# Recognizing a helix and a strand edge on an acylphosphatase

The site on this Bacteroidota acylphosphatase posed a problem of mixed chemistry. A helix rich in glutamate, interrupted by an arginine, lay beside strands bearing isoleucines and histidines. An antibody Fv had to cover nonpolar carbon without stranding the neighboring charges.

Target sequence: MTALQITISGRVQGVGFRYYIFRAAQELRIKGIIKNLPDGKVYIEAEGDPQNIEIFLEKCREGPPLAYVTHIHITECLPSGYNDFRVAYGY

Starting Fv: VH: QVQLQESGPGLVAPSQSLSITCTVSGFKRVIPRDNWVRQPPGKGLEWLGMILISGDAYYNSALKSRLSISKDNSKSQVFLKMNSLHTDDTARYYCARAQIWTMEYWGQGTTLTVSS VL: DIVLTQSPASLSASVGETVTITCRASGNIKNNLAWYQQKQGKSPQLLVYYADELEDGVPSRFSGSGSGTQYSLKINSLQPEDFGSYYCQHDRFYPGTFGGGTKLEIK

Computed backbone of the complex, before any changes:
Amino acid sequence: MTALQITISGRVQGVGFRYYIFRAAQELRIKGIIKNLPDGKVYIEAEGDPQNIEIFLEKCREGPPLAYVTHIHITECLPSGYNDFRVAYGY
Amino acid sequence: QVQLQESGPGLVAPSQSLSITCTVSGFKRVIPRDNWVRQPPGKGLEWLGMILISGDAYYNSALKSRLSISKDNSKSQVFLKMNSLHTDDTARYYCARAQIWTMEYWGQGTTLTVSS
Amino acid sequence: DIVLTQSPASLSASVGETVTITCRASGNIKNNLAWYQQKQGKSPQLLVYYADELEDGVPSRFSGSGSGTQYSLKINSLQPEDFGSYYCQHDRFYPGTFGGGTKLEIK
């Protein structure tokens, strides 16, 4: 099991990013949460098998067609024990 | 501290095969990808290929037919094989570990000389 | 495959000068560009990733910039330890390729 905190910068809000990543998480059995941050970044907590996390990160770097990712910050963490992958409302 | 150490044959005759082992220790984990890079004497760096966590490998397009990269996770080792050696394959061979995309950790390299 | 063209191939400069090295990609690599430094007889070392992010421990006199197909490495106020070779590399597509290198020599 690999668990990551991921922060994505660029044109990443208002472009369908969270639903793009939600679909990728479902296909790859990634658990966690995704949310928009007040500063315009996207924040993800992701946990799953290392091979699937690797593919998931490539999805994060590419983003949906209207997105333009400029930076990704990744921190390894201990698994939080998520049982699904959720899109958070609010920000 | 992540450390990489290459181990290879040093001198090999043309038309034979090269096998080099990279042993990785003291690592900081995110999503490691292990790369092979060579440098002929007085020349630039040439990326040879890399291996993913899955075991899938990607290769330099010009050398792909002669290259094979594999690994043994239980021994923390990555292997480079190159067939049909030419004198042009004389170079210093490095392994390098990327924490996903960029190669933060490099071995000191091992020299291969291809000579009859 | 993406081809990276570095220029200049070699450069002579004095301590204290500011130099700029460029890297042109044959296609859009979306800031997936790294810069490596290699001192004579040593292994390469990562300086810059994501076109403009400094690796930990790299002096602030180094800076990267660029986007799309055009990228640069700038070294302000050269120090004696900065002489050596510099390589760009992309990781946007596989295979990821190196530029041809730039040798920075003391004048």

Numbering is sequential along each chain, and antibody residues are marked heavy or light. All structures and binding effects were calculated, and only experiments could confirm them.

## 1. Aromatic exchanges and a glycine

The heavy chain received glycine in place of Ser54 and phenylalanine in place of Trp101; the light, tyrosine in place of Asn32 and tryptophan in place of Tyr50. Ser54 had grazed the target helix, Trp101 had contacted target Leu57, Glu58, Arg61 and Ile72, Asn32 had hydrogen-bonded to target Arg61, and Tyr50 had covered target His71 and Ile72.

Predicted binding was much weaker, with no reliable pose. Phenylalanine cannot donate tryptophan's hydrogen bond to Glu58, one possible cause.

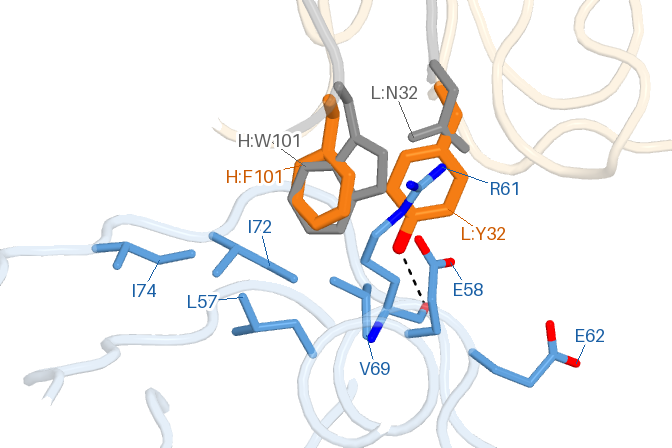
Heavy Trp101Phe and light Asn32Tyr near target Leu57, Glu58 and Arg61, with old side chains gray, new ones orange and target residues blue. Each close-up shows one of several predicted models, with close polar atoms joined by dashes; the text counts only contacts that most of the models share.

## 2. A glycine in light CDR3

This mutant had valine in place of light Gly96, which made no lasting target contact.

It was inferior by the score. Valine also made no steady contact, but heavy Arg33 now lay near target Arg61, suggesting an indirect cost from charge repulsion.

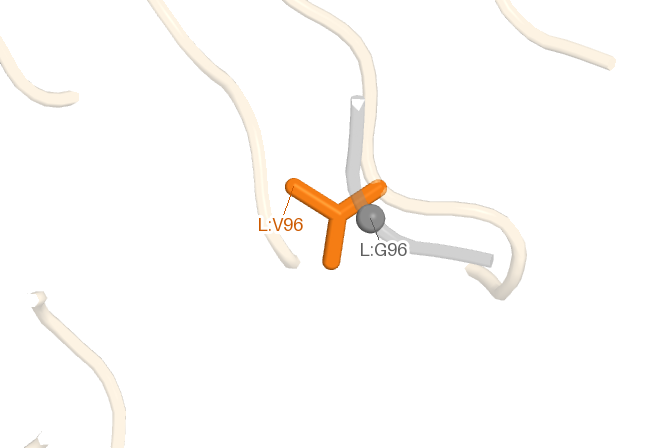
Light Gly96Val, with no target residue close enough to draw.

## 3. Two heavy-chain isoleucines and two polar residues

The mutations were valine in place of heavy Ile31, leucine in place of heavy Ile53, aspartate in place of heavy Gln99 and tyrosine in place of light Asn32. Ile31 had touched target Ile53 and Glu54; heavy Ile53, target Pro50 and Gln51; and Asn32, target Arg61. Gln99 had no steady partner.

The set was predicted to impair binding severely. No dependable pose emerged to explain why.

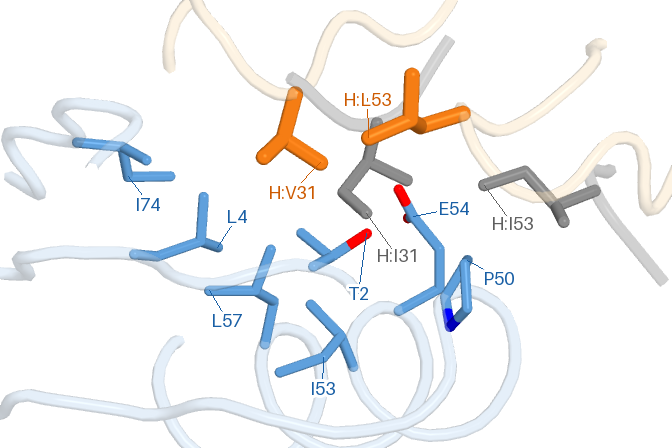
Heavy Ile31Val and Ile53Leu near target Pro50, Ile53 and Glu54.

## 4. The arginine of heavy CDR1

Tyrosine was placed at heavy Arg33, which had formed salt bridges with target Glu54 and Glu58.

This single mutation was predicted to diminish binding sharply, and the pose became uncertain. A neutral ring probably could not replace a cation spanning two carboxylates.

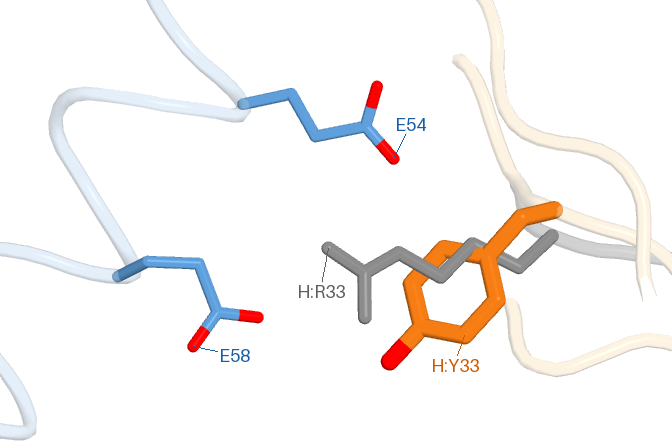
Heavy Arg33Tyr, overlaid on the parent pose, beside target Glu54 and Glu58.

## 5. Redistributing charge

Aspartate stood in place of heavy Ser54, at the helix's margin. The light chain took tryptophan in place of Asp52 and alanine in place of Glu53, both contacts of target His71, and serine in place of Arg92, which paired with target Glu62.

The mutant was expected to be a far weaker binder and could not be confidently placed. Removing a salt bridge while adding an acid near target Glu54 may have contributed.

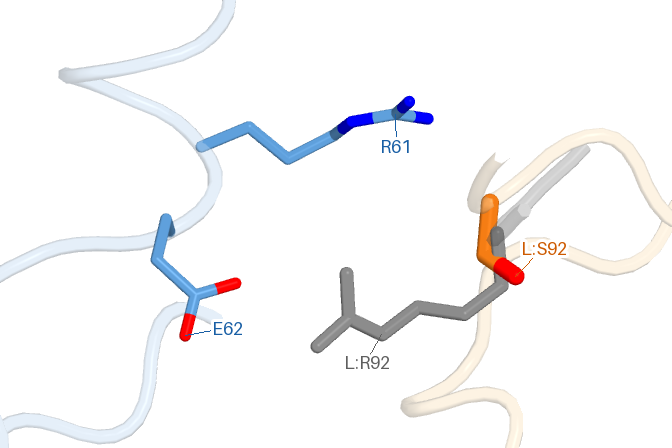
Light Arg92Ser, overlaid on the parent pose, near target Arg61 and Glu62.

## 6. An amide in heavy CDR1

Asparagine was tried in place of heavy Ile31, which rested against target Ile53 and Glu54.

Predicted binding fell steeply, leaving no credible pose. The polar amide presumably suited this nonpolar contact poorly, or altered the loop's shape.

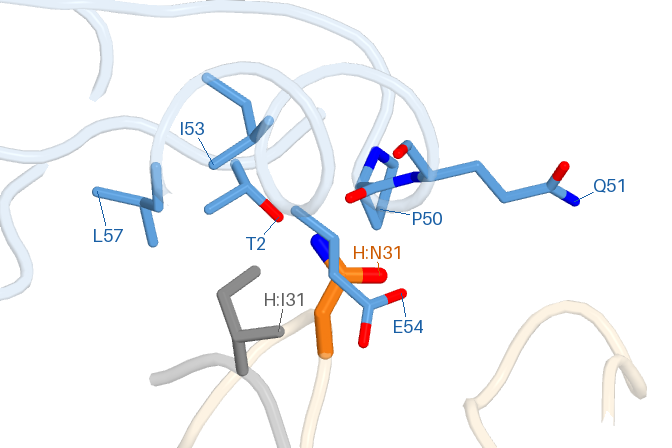
Heavy Ile31Asn, overlaid on the parent pose, near target Ile53 and Glu54.

## 7. Across the heavy loops

The heavy chain carried lysine in place of Arg29, arginine in place of Ile53, and tyrosine in place of both Ser54 and Trp101. Arg29 had brushed target Glu76, Ile53 and Ser54 had faced the helix's start, and Trp101 had spanned helix and strand.

The mutant was far inferior by the score, with its placement unresolved. Tyrosine may have fitted the tryptophan's site poorly, but that mutation was not isolated.

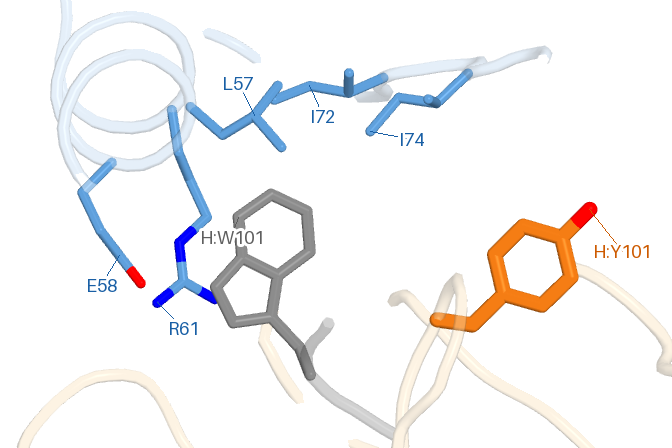
Heavy Trp101Tyr, overlaid on the parent pose, among target Leu57, Glu58, Arg61 and Ile72.

## 8. Facing the strand

Here tyrosine stood in place of heavy Leu52, a contact of target Glu54. The light chain took glycine in place of Asn31, which skimmed target Tyr68, with valine in place of Tyr50 and isoleucine in place of Glu53, both neighbors of target His71.

Predicted binding was much weaker, and no pose was trustworthy. Lost aromatic cover over the strand was one plausible contributor.

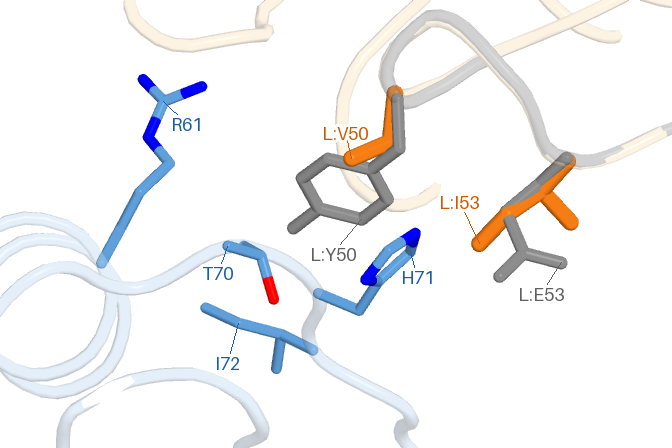
Light Tyr50Val and Glu53Ile, overlaid on the parent pose, near target His71 and Ile72.

## 9. Both ends of the helix

Threonine went in place of heavy Ile53, beside target Pro50. The light chain received arginine in place of Lys30, glycine in place of Arg92 and leucine in place of Tyr94, which had engaged target Tyr68, Glu62 and Glu58, respectively.

Together they were predicted to impair binding greatly. No convincing pose remained, although the deleted Glu62 salt bridge was a possible cause.

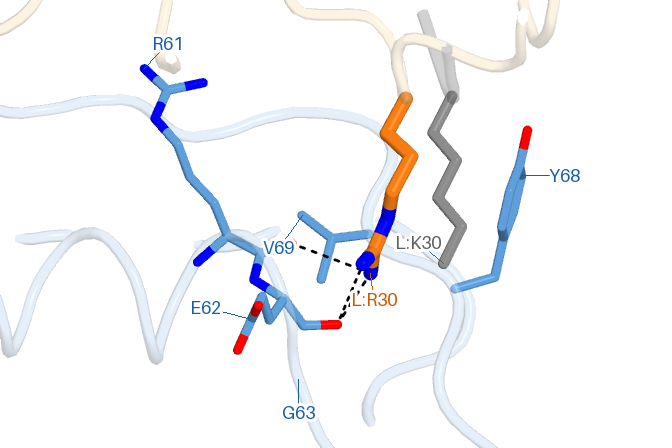
Light Lys30Arg near target Arg61, Glu62 and Tyr68.

## 10. Small hydroxyl side chains

Serine appeared in place of heavy Lys28, heavy Ile53 and light Asp91, with threonine in place of heavy Val30. Lys28 had no steady partner, Val30 grazed target Ile74 and Glu76, Ile53 met target Pro50 and Gln51, and Asp91 paired with target Arg61.

The mutant was expected to bind far more weakly and lacked a reliable pose. Leaving Arg61 without its counter-charge may have mattered.

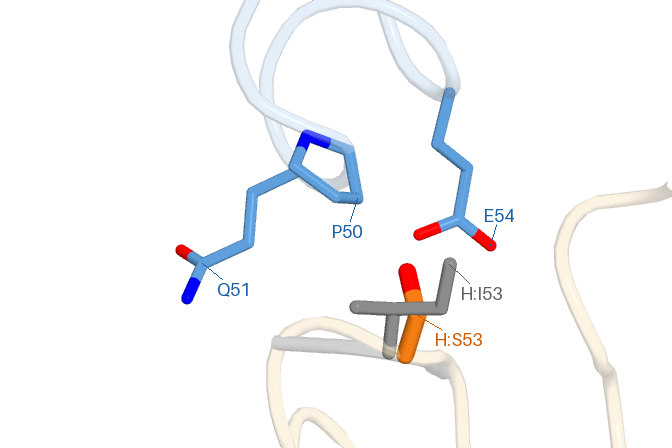
Heavy Ile53Ser, overlaid on the parent pose, near target Pro50, Gln51 and Glu54.

## 11. A cation in heavy CDR2

Arginine was introduced in place of heavy Ser54, which only brushed target Gln51 and Glu54.

Predicted binding was essentially unchanged, and the starting design remained the parent sequence. Arginine lay against Gln51 and formed a salt bridge with Glu54, while light Asp52 lost its hydrogen bond to target His71. Gains and losses may have canceled.

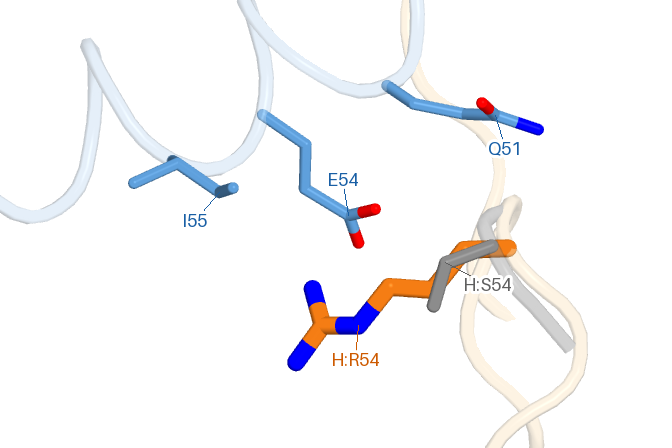
Heavy Ser54Arg beside target Gln51 and Glu54.

## 12. Four loops at once

The heavy chain took serine in place of Arg29, which grazed target Glu76, and threonine in place of Leu52, which touched target Glu54. The light chain took phenylalanine in place of Asn32 and lysine in place of Tyr94, previously hydrogen-bonded to target Arg61 and Glu58, respectively.

The combination was predicted to improve binding and became the parent sequence. Phe32 lay against Arg61 and Glu62, Thr52 kept the Glu54 contact, Lys94 only skimmed Glu58, and Ser29 had no steady partner. Light Lys30 gained bonds to Glu62, although some nonpolar contacts lapsed elsewhere. An aromatic face can suit arginine, but no mutation could be credited alone.

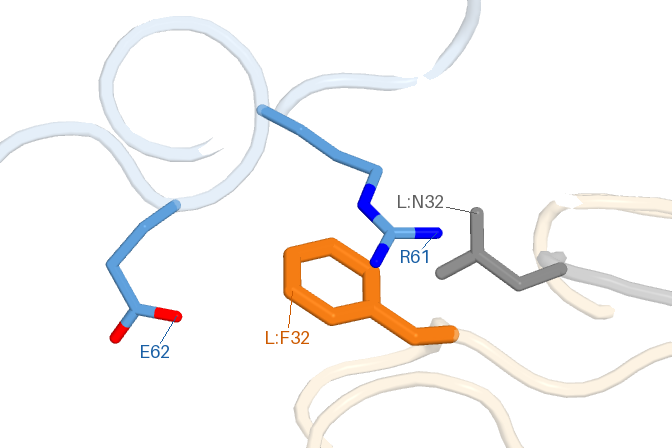
Light Asn32Phe beside target Arg61 and Glu62.

## 13. Shape and charge along the helix

The mutations were phenylalanine in place of heavy Ile31 and glutamate in place of heavy Ile53, both touching target Glu54; isoleucine in place of light Phe32, on target Arg61; and lysine in place of light Arg92, paired with target Glu62.

Predicted binding was far weaker, with no settled pose. The new glutamate may have repelled Glu54.

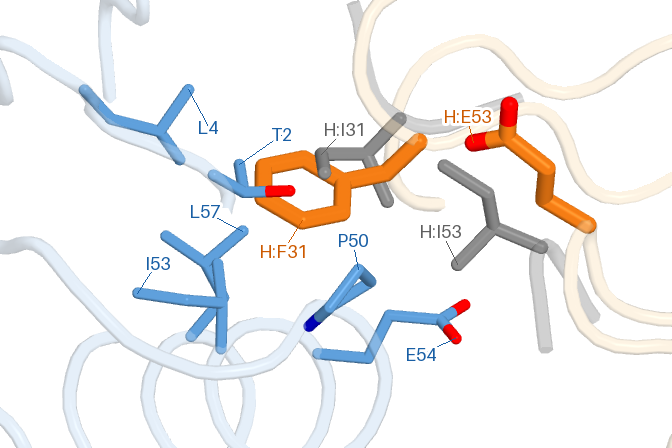
Heavy Ile31Phe and Ile53Glu, overlaid on the parent pose, near target Pro50, Ile53 and Glu54.

## 14. A hydroxyl for a methyl

Threonine alone was put in place of heavy Val30, which now rested on target Ile74.

It was predicted to boost binding, and this mutant became the parent sequence. The pose shifted: Thr30 hydrogen-bonded to target Thr2 and Glu76, and heavy Ser29 also reached Glu76. This network apparently outweighed losses such as the salt bridge from light Lys30 to target Glu62. Mutant 10 had contained the same threonine, but with different companions and another parent sequence.

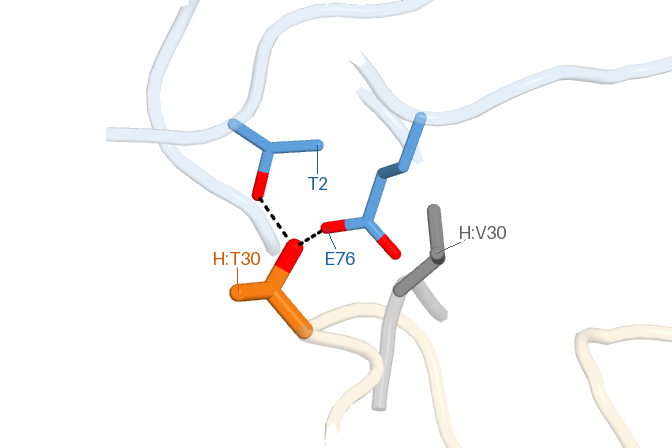
Heavy Val30Thr near target Thr2 and Glu76, with the old binder overlaid on the new pose.

## 15. Position 29 of the heavy chain

Arginine was restored in place of heavy Ser29, which hydrogen-bonded to target Glu76.

The mutant was far inferior by the score. Arginine scarcely met Glu76, and heavy Thr30 lost its hydrogen bonds to target Thr2 and Glu76. Close approach by a small hydroxyl seemed to matter more here than opposite charge.

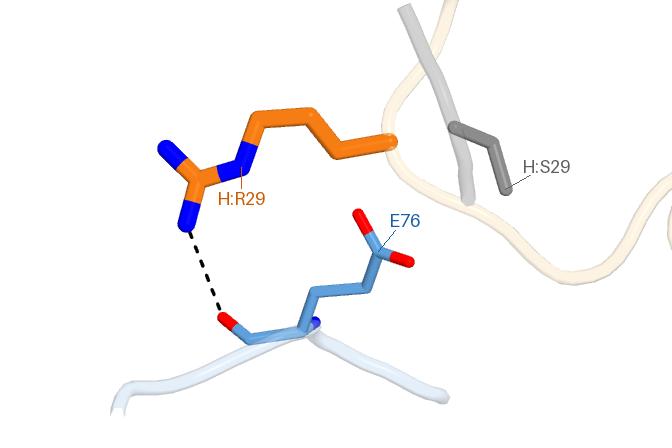
Heavy Ser29Arg near target Glu76, with the old binder overlaid on the new pose.

## 16. Light CDR2 and both third loops

Leucine stood in place of heavy Ile100, which touched target Leu57, and of light Tyr50, which covered target His71 and hydrogen-bonded to the Ile72 backbone. Alanine in place of light Asp52 and asparagine in place of light Arg92 altered partners of target His71 and Glu62.

The set was predicted to diminish binding greatly and gave no dependable pose. Removing several polar links at once probably contributed.

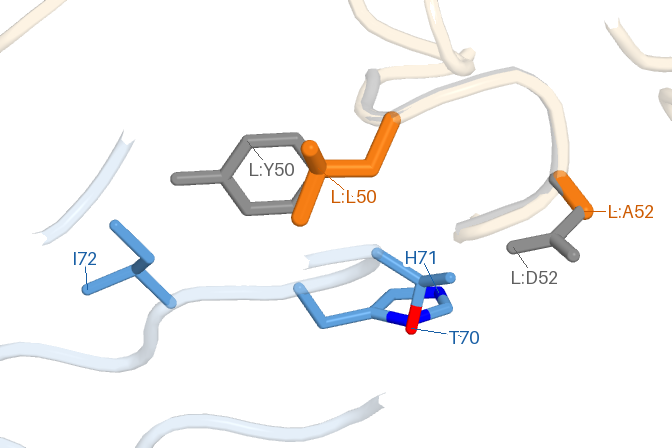
Light Tyr50Leu and Asp52Ala, overlaid on the parent pose, near target His71 and Ile72.

## 17. The middle of the interface

The heavy chain received tyrosine in place of Arg33 and serine in place of Trp101, both bonded to target Glu58. The light received tyrosine in place of Phe32, on target Arg61, and glutamate in place of Arg92, paired with target Glu62.

A much weaker binder was expected, and no pose was convincing. Tyr33 had already been costly alone, and Glu92 would likely repel Glu62.

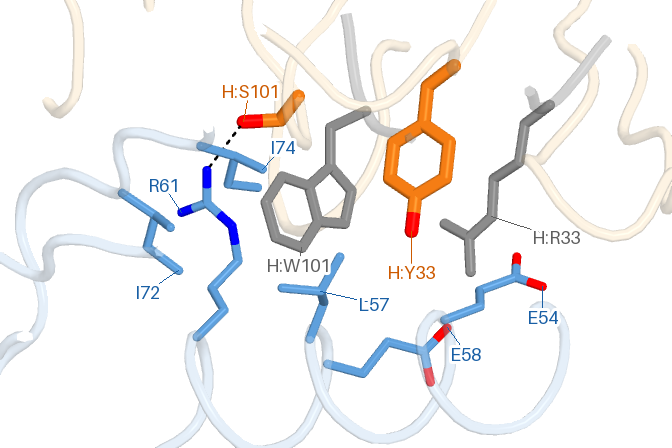
Heavy Trp101Ser and Arg33Tyr near target Glu54, Leu57, Glu58 and Arg61.

## 18. Related side chains and an acid

The heavy chain carried threonine in place of Ser29, a partner of target Glu76, with lysine in place of Arg33, serine in place of Thr52 and aspartate in place of Ser54, all contacts of target Glu54.

Predicted binding was far weaker, and the pose was undetermined. Lysine may have bridged two glutamates less well, or aspartate may have repelled Glu54.

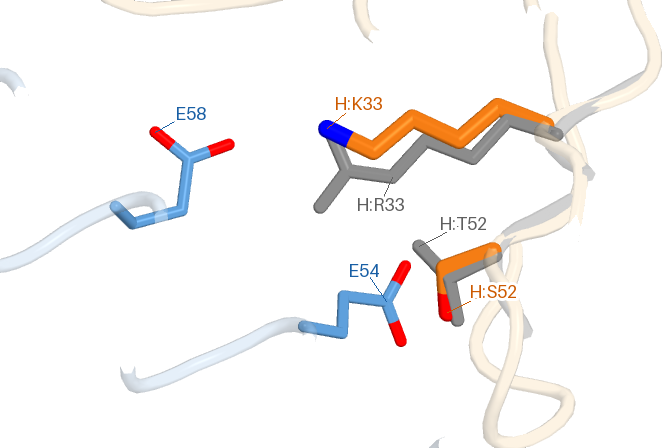
Heavy Arg33Lys and Thr52Ser, overlaid on the parent pose, near target Glu54 and Glu58.

## The resulting design and the site's preferences

Mutant 14 was best overall, with stronger predicted binding than the start and a moderately confident interface. It carried heavy Ser29, Thr30 and Thr52 and light Phe32 and Lys94.

Final Fv: VH: QVQLQESGPGLVAPSQSLSITCTVSGFKSTIPRDNWVRQPPGKGLEWLGMITISGDAYYNSALKSRLSISKDNSKSQVFLKMNSLHTDDTARYYCARAQIWTMEYWGQGTTLTVSS VL: DIVLTQSPASLSASVGETVTITCRASGNIKNFLAWYQQKQGKSPQLLVYYADELEDGVPSRFSGSGSGTQYSLKINSLQPEDFGSYYCQHDRFKPGTFGGGTKLEIK

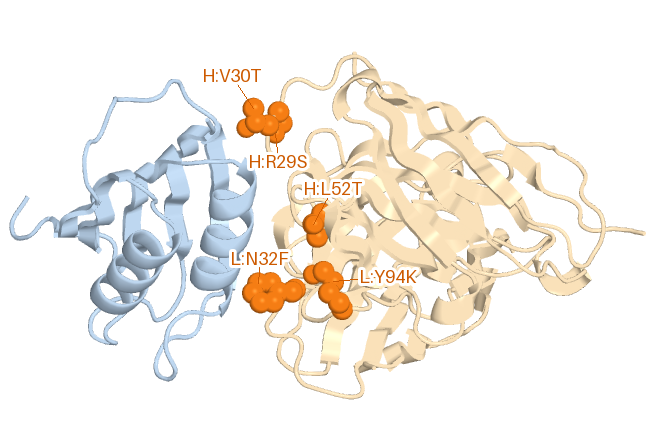
The final complex, with target pale blue, binder pale orange and side chains differing from the start as orange spheres.

Single mutations gave the clearest guidance. The predictions favored arginine at heavy 33, bridging target Glu54 and Glu58, and small hydroxyl side chains at heavy 29 and 30, facing target Glu76 and Thr2. In the starting design they also preferred isoleucine to asparagine at heavy 31 and glycine to valine at light 96.

Other preferences rested on modelled contacts and combined mutations. Heavy Trp101 and Ile100 covered the nonpolar patch around target Leu57, and heavy Ile53 met target Pro50. Light Phe32 and Asp91 gave target Arg61 a ring and a counter-charge, light Arg92 paired with target Glu62, and light Tyr50, Asp52 and Glu53 offered aromatic and polar partners around target His71.

The predictions favored keeping these pairings and avoiding acids opposite the helix glutamates, arginine at heavy 29, and simultaneous changes to several central contacts.